# A minibinder for a Nitzschia single-stranded DNA binding protein

The surface covered by this binder was a stretch of β-strands and a neighbouring loop on the single-stranded DNA binding protein of Nitzschia. Aromatic and branched hydrophobic side chains lay along the strands, with positively charged lysines nearby.

Target sequence: MVKINLFSGSIKILEDSYHSLVTKDYKIIIAPASIIYQKQCKQISIIVWKHLEYQKHLKDRFFVSNKYLLVEGYLSFKNQAIISNMPKKKKHLVLKITKAYEIYKPF

Starting binder, a helical design of 75 residues: HNPFIDIFMGEKGKKVYNKIVKKGEQGDDSQEVFNLLKELKSLVDEPEDLYVIVALLPDKKAQKSYFELAKKLLQ

In silico complex, binder last:
């Protein structure tokens, strides 16, 4: 069985990107964001994973606070399996973006 | 002390990560660093998480150098 977590939807960048690494082959940008669902879903940590061929479609100005993006990518839950037997499991939602488009959102 | 690191690894991984951070501060580029990255690769949820973890290293020279090592491990 293959686990496929394809995602297509709108996100809001919550803060300017924390870290970026640019090499000749890769561009990695890490920023906190929320998925826009009924205006109240804010539970993701976002990672932009960029292959060289995709790089020309992702602009640095997309990943600044309060930008809205329409994105495609892969969504995964990260479990920290060393979690104690406490019910406070921290589950982090990570989106690895493959395509992004700037949009306007009228809140 | 980056909160994003906790997303990608547990306690065993953090011990290995901390060694890699110290090696970066020392400018170490040896086989030992490669072996630490290989060990870290086995401790993360997805092999490609290693790229993100290296991007979160505090030392910029270590980021660039160790990213090349990570690329070798992941091909």
């Amino acid at each position: 069985m293959v686990k496929i977590n394809l995602f297509s939807g709108s996100i809001k960048i919550l803060e300017d990107s924390y870290h970026s690494l640019v090499t000749k082959d890769y561009k990695i940008i890490i920023a906190p964001a929320s998925i826009i669902y009924q205006k109240q879903c804010k539970q993701i940590s976002i990672i932009v994973w960029k292959h060289l061929e995709y790089q020309k479609h992702l602009k640095d100005r997309f990943f600044v606070s309060n930008k809205y993006l329409l994105v495609e990518g892969y969504l995964s839950f990260k479990n920290q399996a060393i979690i104690s037997n406490m019910p406070k499991k921290k589950k982090h939602l990570v989106l690895k973006i493959t395509k992004a488009y700037e949009i306007y959102k009228p809140f | 002390h980056n909160p994003f690191i906790d997303i990608f690894m547990g306690e065993k991984g953090k011990k290995v990560y901390n060694k890699i951070v110290k090696k970066g501060e020392q400018g170490d580029d040896s086989q030992e660093v490669f072996n630490l990255l290989k060990e870290l690769k086995s401790l993360v949820d997805e092999p490609e998480d290693l790229y993100v973890i290296v991007a979160l290293l505090p030392d910029k020279k270590a980021q660039k150098s160790y990213f090349e090592l990570a690329k070798k491990l992941l091909q």

All structures and binding outcomes here came from computational prediction, and none was measured. Each variant was made by mutating the incumbent, meaning the best binder up to that point.

1. The mutation p.Lys71His replaced a helix 5 lysine that had no steady contact with the target. This variant's predicted binding was stronger than that of the starting design, and it became the incumbent. His71 made no steady contact either, but binder Asp45 gained contact with target Gln80, including a hydrogen bond to its backbone, and binder Phe67 reached target Trp49. The benefit was presumably indirect.

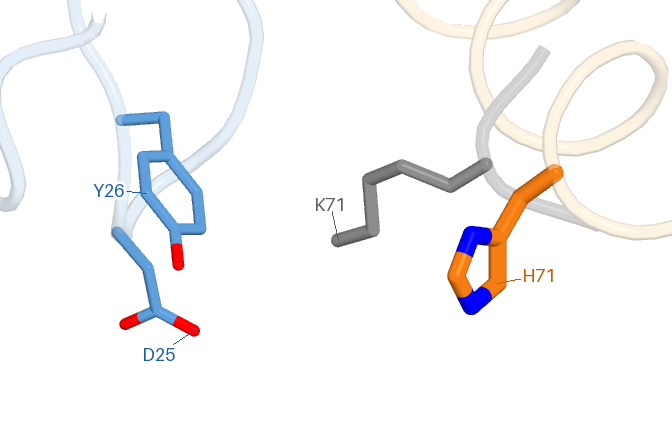
The p.Lys71His site, with the old side chain gray, the new one orange, and target Asp25 and Tyr26 blue. Here and below, any dashes link polar atoms that lie close in one sampled model; some don't hold up in repeat predictions, and the text doesn't count them.

2. In helix 1, p.Phe4His changed a ring that rested against target Tyr18, Ile30, Ala31 and Pro32. The variant was predicted to bind about as strongly, and the incumbent stayed. His4 kept only Ile30, while a hydrogen bond to target Gln80 passed from binder Asp45 to binder Asp6. A smaller flat ring may have been an adequate substitute.

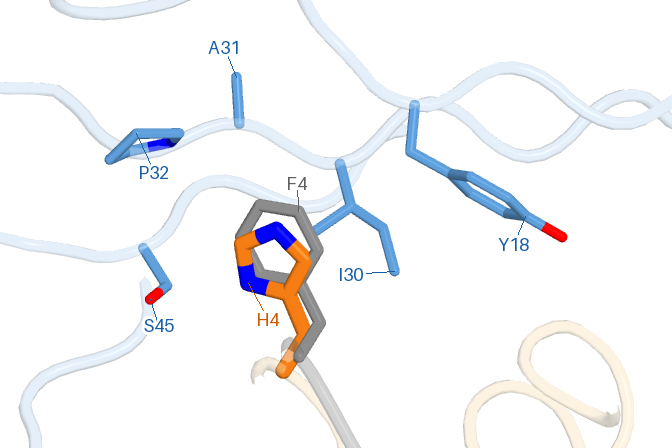
The p.Phe4His site with target Tyr18, Ile30, Ala31 and Pro32.

3. Next came p.Asp49Glu, at a helix 4 aspartate that formed a salt bridge with target Lys78. Modelled binding was greatly diminished. Glu49 kept the bridge, but binder Phe8 lost target Lys78 and binder Asp45 lost target Asn79. The extra methylene probably disturbed the arrangement around the lysine, even with the charge conserved.

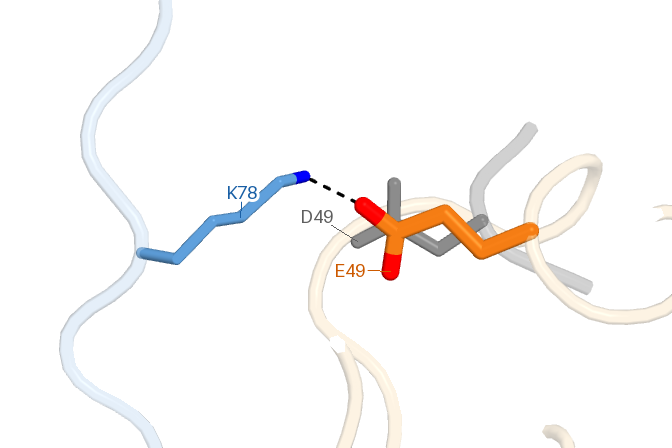
The p.Asp49Glu site with target Lys78.

4. This variant combined p.Phe4Gln with p.Leu56Val in helix 4. Both original residues touched target Tyr18 and Ile30, and Phe4 also reached Ala31 and Pro32. Computed binding was weaker than the incumbent's. Gln4 retained only Ile30, Val56 only Tyr18, and binder Ile7 lost target Lys78. Thinner hydrophobic coverage was a likely cause, though neither mutation could be blamed alone.

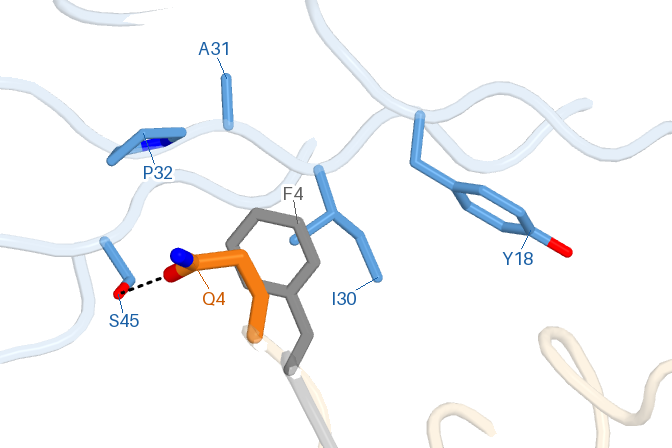
The p.Phe4Gln site with target Tyr18, Ile30, Ala31 and Pro32.

5. With p.Ala55Pro, the change fell on a helix 4 alanine that touched target Ile28 and hydrogen-bonded through its backbone to target Tyr18 and Ser20. The variant was expected to bind less strongly. Pro55 added contact with target Val22 but lost the Ser20 bond, and binder Val52 lost target Trp49. Proline's rigid ring may have distorted this closely fitted helix.

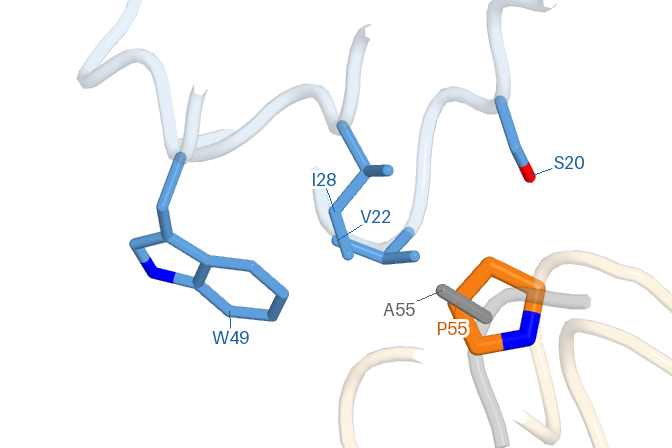
The p.Ala55Pro site with target Ser20, Val22, Ile28 and Trp49.

6. Here p.Leu56Asn altered the leucine lying against target Tyr18 and Ile30. Predicted binding fell sharply. Asn56 traded both contacts for a hydrogen bond to target Ser20, and binder Val52 lost target Ile28 and Trp49. The new bond, and gains such as binder Asn2 and Pro3 meeting target Tyr18, apparently could not repay the lost hydrophobic packing.

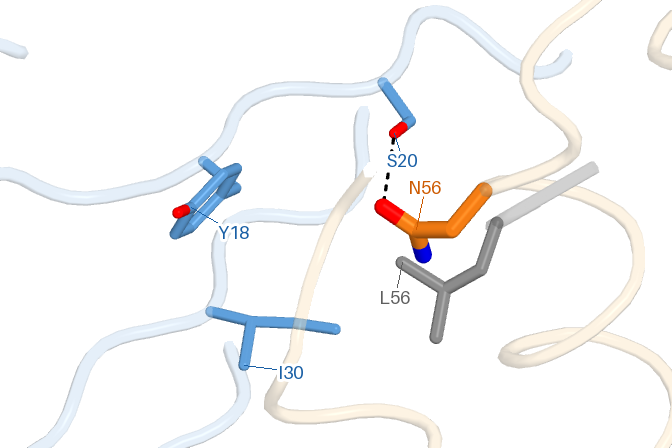
The p.Leu56Asn site with target Tyr18, Ser20 and Ile30.

7. The mutation p.Ala55Glu returned to the alanine beside target Tyr18, Ser20 and Ile28. Its computed binding was far weaker than the incumbent's, and the binder could not be placed reliably on the target. A long, charged side chain probably did not fit where the backbone approached the strands so closely.

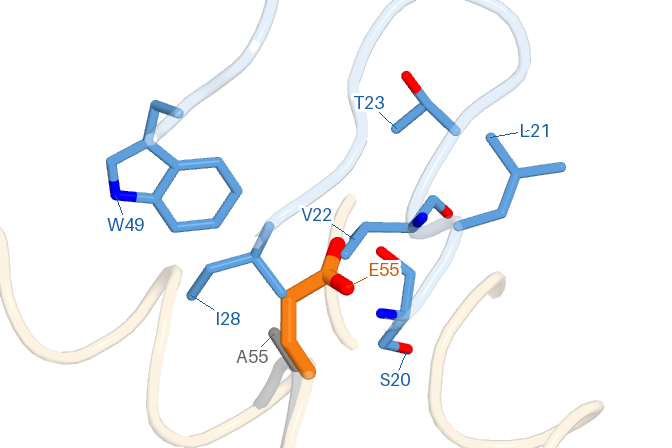
The p.Ala55Glu variant laid onto the incumbent's pose, with target Ser20, Val22, Ile28 and Trp49.

8. Two aspartates changed in p.Asp45Glu with p.Asp49Glu. Asp45, in a loop, touched target Lys78, Asn79 and Gln80 and hydrogen-bonded to the backbone of the latter two, while Asp49 paired with Lys78. The variant was predicted to bind much less strongly. Both glutamates formed salt bridges with Lys78, but position 45 lost Gln80 and binder Phe67 lost target Trp49. Since p.Asp49Glu alone had been very costly, the effect of p.Asp45Glu remained unclear.

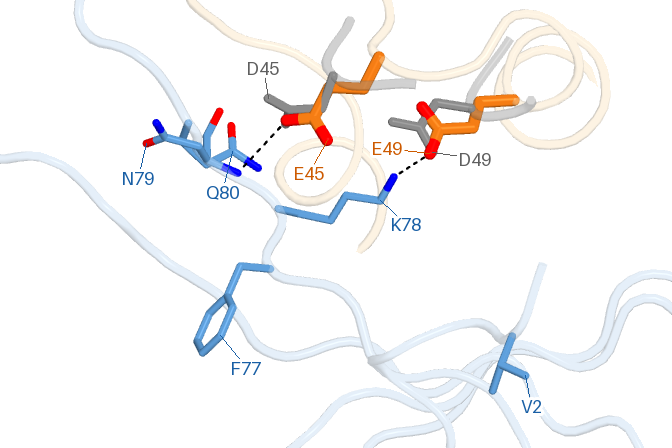
The p.Asp45Glu and p.Asp49Glu sites with target Lys78, Asn79 and Gln80.

9. Together, p.Phe4Asn and p.Phe67Val replaced the ring on the target's Tyr18 and Ile30 patch and the helix 5 ring against target Val22, Thr23 and Trp49. Modelled binding was severely reduced, and no trustworthy arrangement of the complex emerged. Removing aromatic packing at two sites was a plausible cause, but their shares could not be separated.

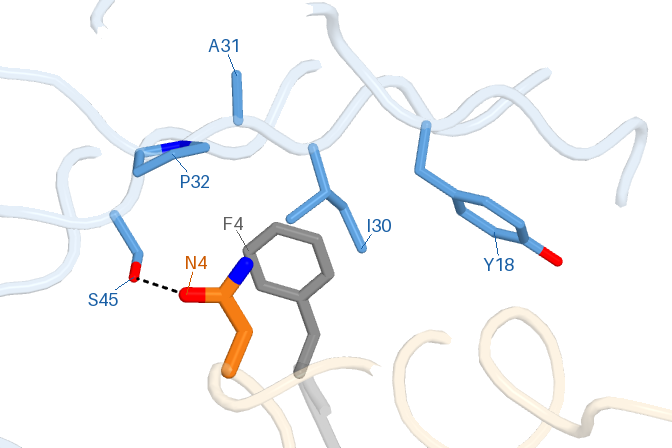
The p.Phe4Asn site with target Tyr18, Ile30, Ala31 and Pro32.

10. In the loop after helix 1, p.Met9Arg accompanied p.Gly10Tyr. Met9 grazed target Gln80, Ala81 and Ile82, and Gly10 shared a backbone-to-backbone hydrogen bond with Gln80. Predicted binding was far below the incumbent's. The binder sat differently: Arg9 had no steady partner, while Tyr10 touched target Gln80 and Lys88 and hydrogen-bonded to the backbone of target Met86. Either mutation might have upset the loop's original fit.

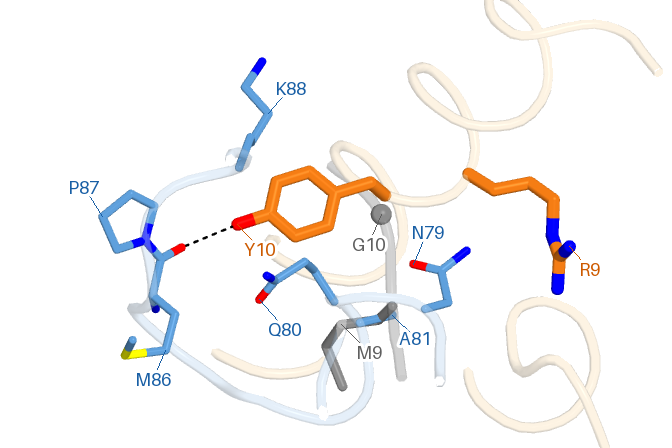
The p.Met9Arg and p.Gly10Tyr sites, with the old binder laid onto the new pose near target Gln80, Met86 and Lys88.

11. The mutation p.Phe8Asp replaced a helix 1 ring that leaned on target Ile47 and Lys78. The variant was expected to bind far less strongly, and its position on the target was uncertain. Although aspartate could in principle pair with lysine, this spot seemed to need a nonpolar surface against the isoleucine and the lysine's hydrocarbon stem.

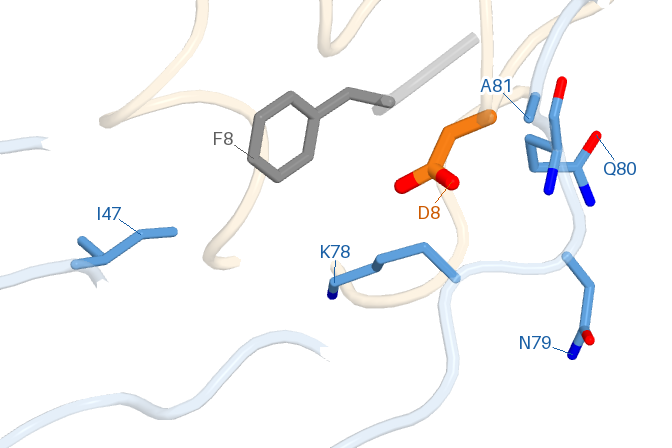
The p.Phe8Asp variant laid onto the incumbent's pose, with target Ile47 and Lys78.

12. Here p.Phe67Ser changed the residue spanning target Val22, Thr23 and Trp49. Computed binding dropped steeply. Ser67 offered only a hydrogen bond to the Val22 backbone, and binder Val52 lost target Ile28 and Trp49. Serine was probably too small and polar to fill the ring's space.

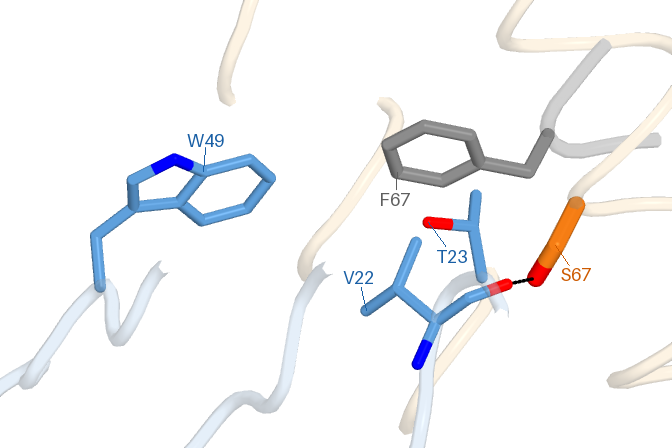
The p.Phe67Ser site with target Val22, Thr23 and Trp49.

13. With p.Phe67Pro, the same ring against target Val22, Thr23 and Trp49 became proline. This variant's predicted binding was much weaker than the incumbent's. Pro67 reached only Val22, binder Asp45 lost target Gln80, and binder Ala55 lost target Ile28. Shorter reach likely mattered, perhaps compounded by strain in helix 5.

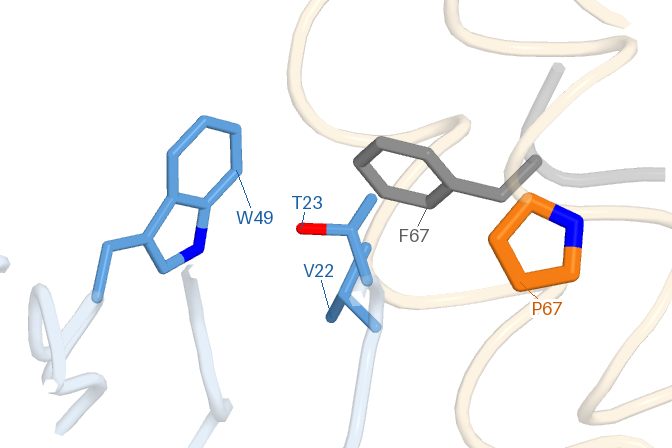
The p.Phe67Pro site with target Val22, Thr23 and Trp49.

14. Back in helix 1, p.Ile7Asn altered a residue in contact with target Lys78 and His92. The variant was computed to bind much less strongly. No dependable binding geometry was found, so its contacts could not be read. Asparagine is close to isoleucine in size, which suggested that nonpolar character mattered here.

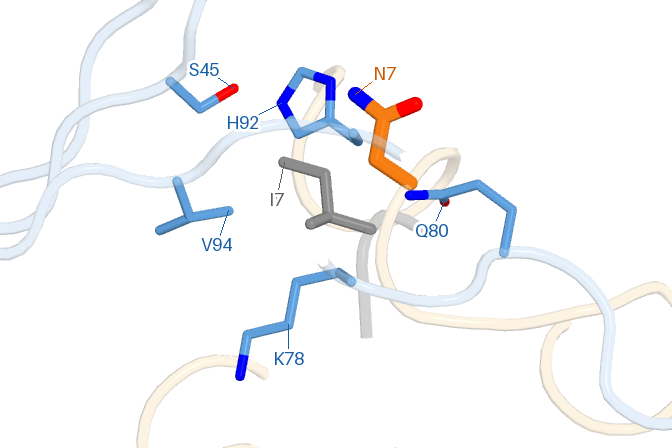
The p.Ile7Asn site with target Lys78, His92 and Val94.

15. This variant joined p.Met9Arg, at the methionine brushing target Gln80 to Ile82, with p.Tyr51Met, at a helix 4 tyrosine against target Trp49. Predicted binding was diminished. Met51 still met Trp49 and Arg9 skimmed target Asn79 and Gln80, but the binder shifted, its Phe4 losing target Ile30 and Ala31 and its Ile7 losing target Lys78. Those losses may have outweighed a new contact between binder Asp6 and target Lys88, though neither mutation was isolated.

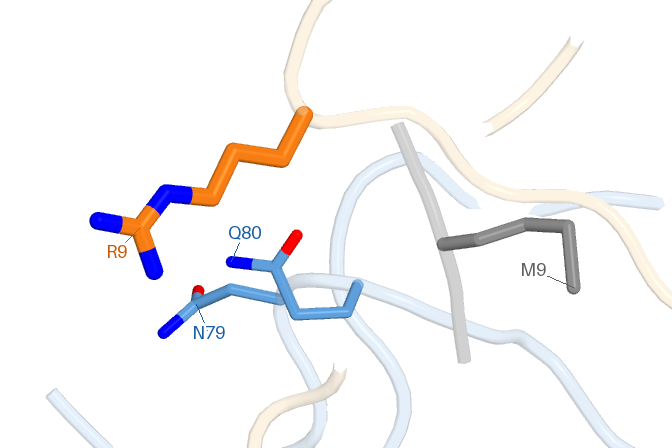
The p.Met9Arg site, with the old binder laid onto the new pose near target Asn79 and Gln80.

16. The mutation p.Ala55Asn changed the alanine that touched target Ile28 and bonded to target Tyr18 and Ser20. Modelled binding was far weaker than the incumbent's. Like proline, Asn55 kept Tyr18 and Ile28, added target Val22 and lost the Ser20 bond. Together with the glutamate result, this suggested little room for anything larger than alanine.

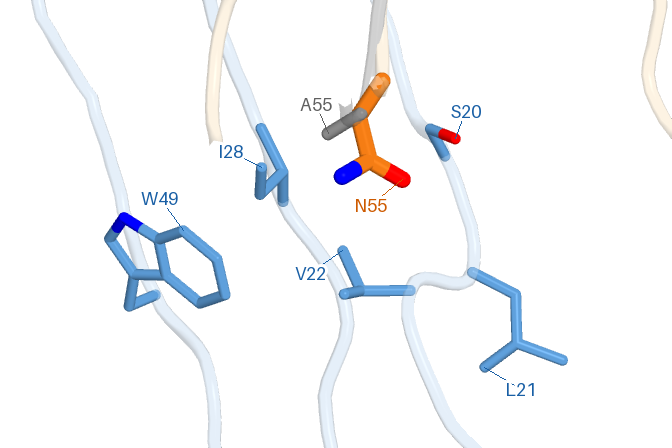
The p.Ala55Asn site with target Ser20, Val22 and Ile28.

17. With p.Met9Gln, the methionine lightly touching target Gln80, Ala81 and Ile82 changed on its own. The variant was predicted to bind far less strongly. Gln9 hydrogen-bonded to target His92 and the target's Lys88 backbone, while binder Phe8 lost target Ile47 and binder Asp45 lost packing against Gln80. The new polar partners may have drawn the loop away from a better fit.

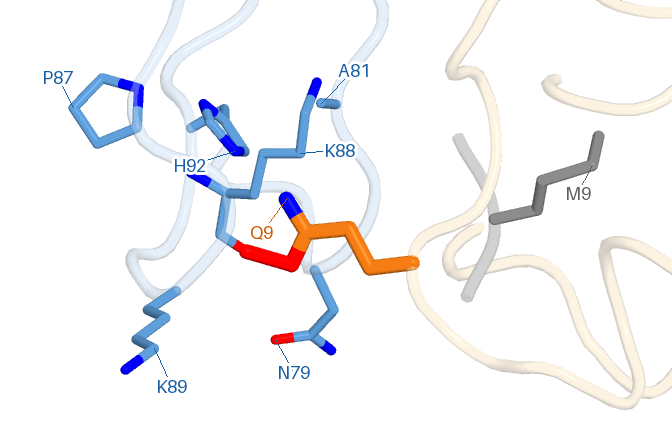
The p.Met9Gln site, with the old binder laid onto the new pose near target Ala81, Lys88 and His92.

18. Here p.Lys14Phe came with p.Gln63Met. Lys14, in helix 2, had no steady target contact, and Gln63, in helix 5, hydrogen-bonded to target Ser20. Predicted binding was enhanced, and the variant became the incumbent. Phe14 also lacked a steady partner, while Met63 gave up the hydrogen bond and settled against target Val22. That hydrophobic contact may have helped, but an indirect contribution from Phe14 could not be excluded.

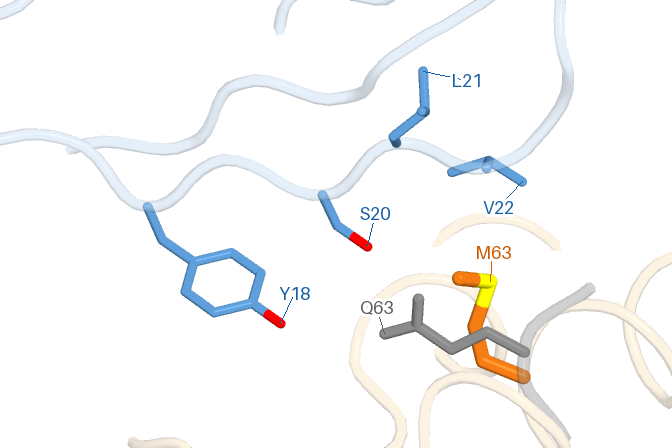
The p.Gln63Met site with target Tyr18, Ser20, Leu21 and Val22.

19. On the new incumbent, p.Phe67Leu replaced the ring contacting target Val22, Thr23 and Trp49. Its computed binding was much weaker. Leu67 only grazed Val22 and Thr23, binder Tyr51 lost target Trp49, and binder Val52 lost target Ile47. Hydrophobicity alone seemed insufficient without the ring's reach and flat face.

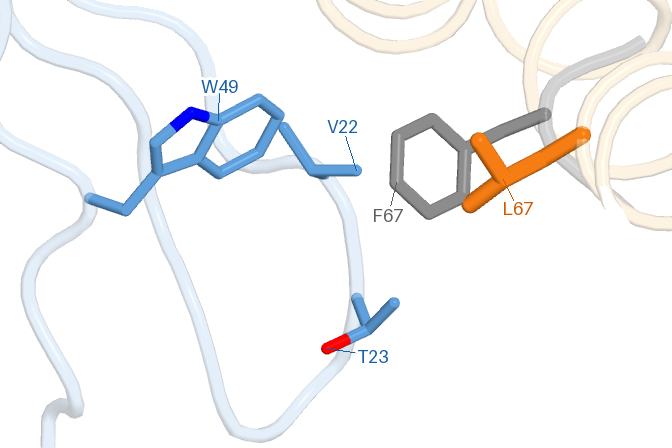
The p.Phe67Leu site with target Val22, Thr23 and Trp49.

The best design overall was variant 18, carrying p.Lys14Phe, p.Gln63Met and p.Lys71His. Its interface was modelled with confidence, and its predicted binding was far stronger than that of the starting design.

Final sequence: HNPFIDIFMGEKGFKVYNKIVKKGEQGDDSQEVFNLLKELKSLVDEPEDLYVIVALLPDKKAMKSYFELAHKLLQ

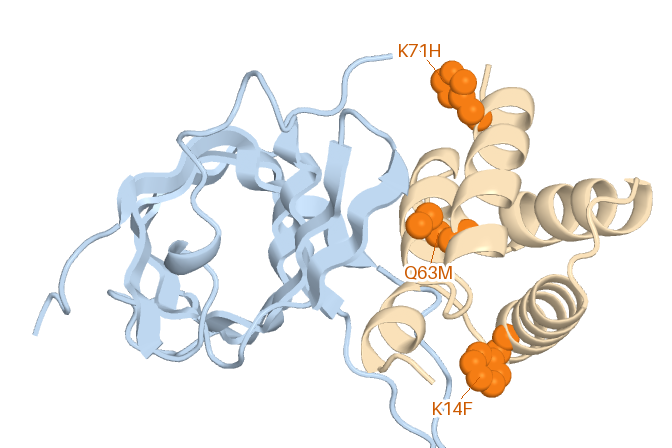
The whole final complex, with the target pale blue, the binder pale orange, and the side chains changed by p.Lys14Phe, p.Gln63Met and p.Lys71His as orange spheres.

The predictions favored broad nonpolar coverage of the target's strands. Binder Phe4 and Leu56 covered target Tyr18 and Ile30, binder Ile7 and Phe8 lay along target Lys78, and binder Tyr51, Val52 and Phe67 gathered around target Trp49. Position 67 did best with its aromatic ring and position 55 with a small alanine, whereas position 4 tolerated histidine. Binder Met63, against target Val22, was favored in combination with Phe14, and His71 was favored without a steady contact of its own.

On the polar side, the favored design placed binder Asp45, Glu46 and Asp49 around target Lys78, with Glu46 also bridging to target Lys96 and Asp45 holding the target loop's backbone. The predictions argued against lengthening binder Asp49, enlarging Ala55, shrinking Phe67, or putting polar side chains at binder positions 7, 8, 9 and 56, even where these offered a new hydrogen bond.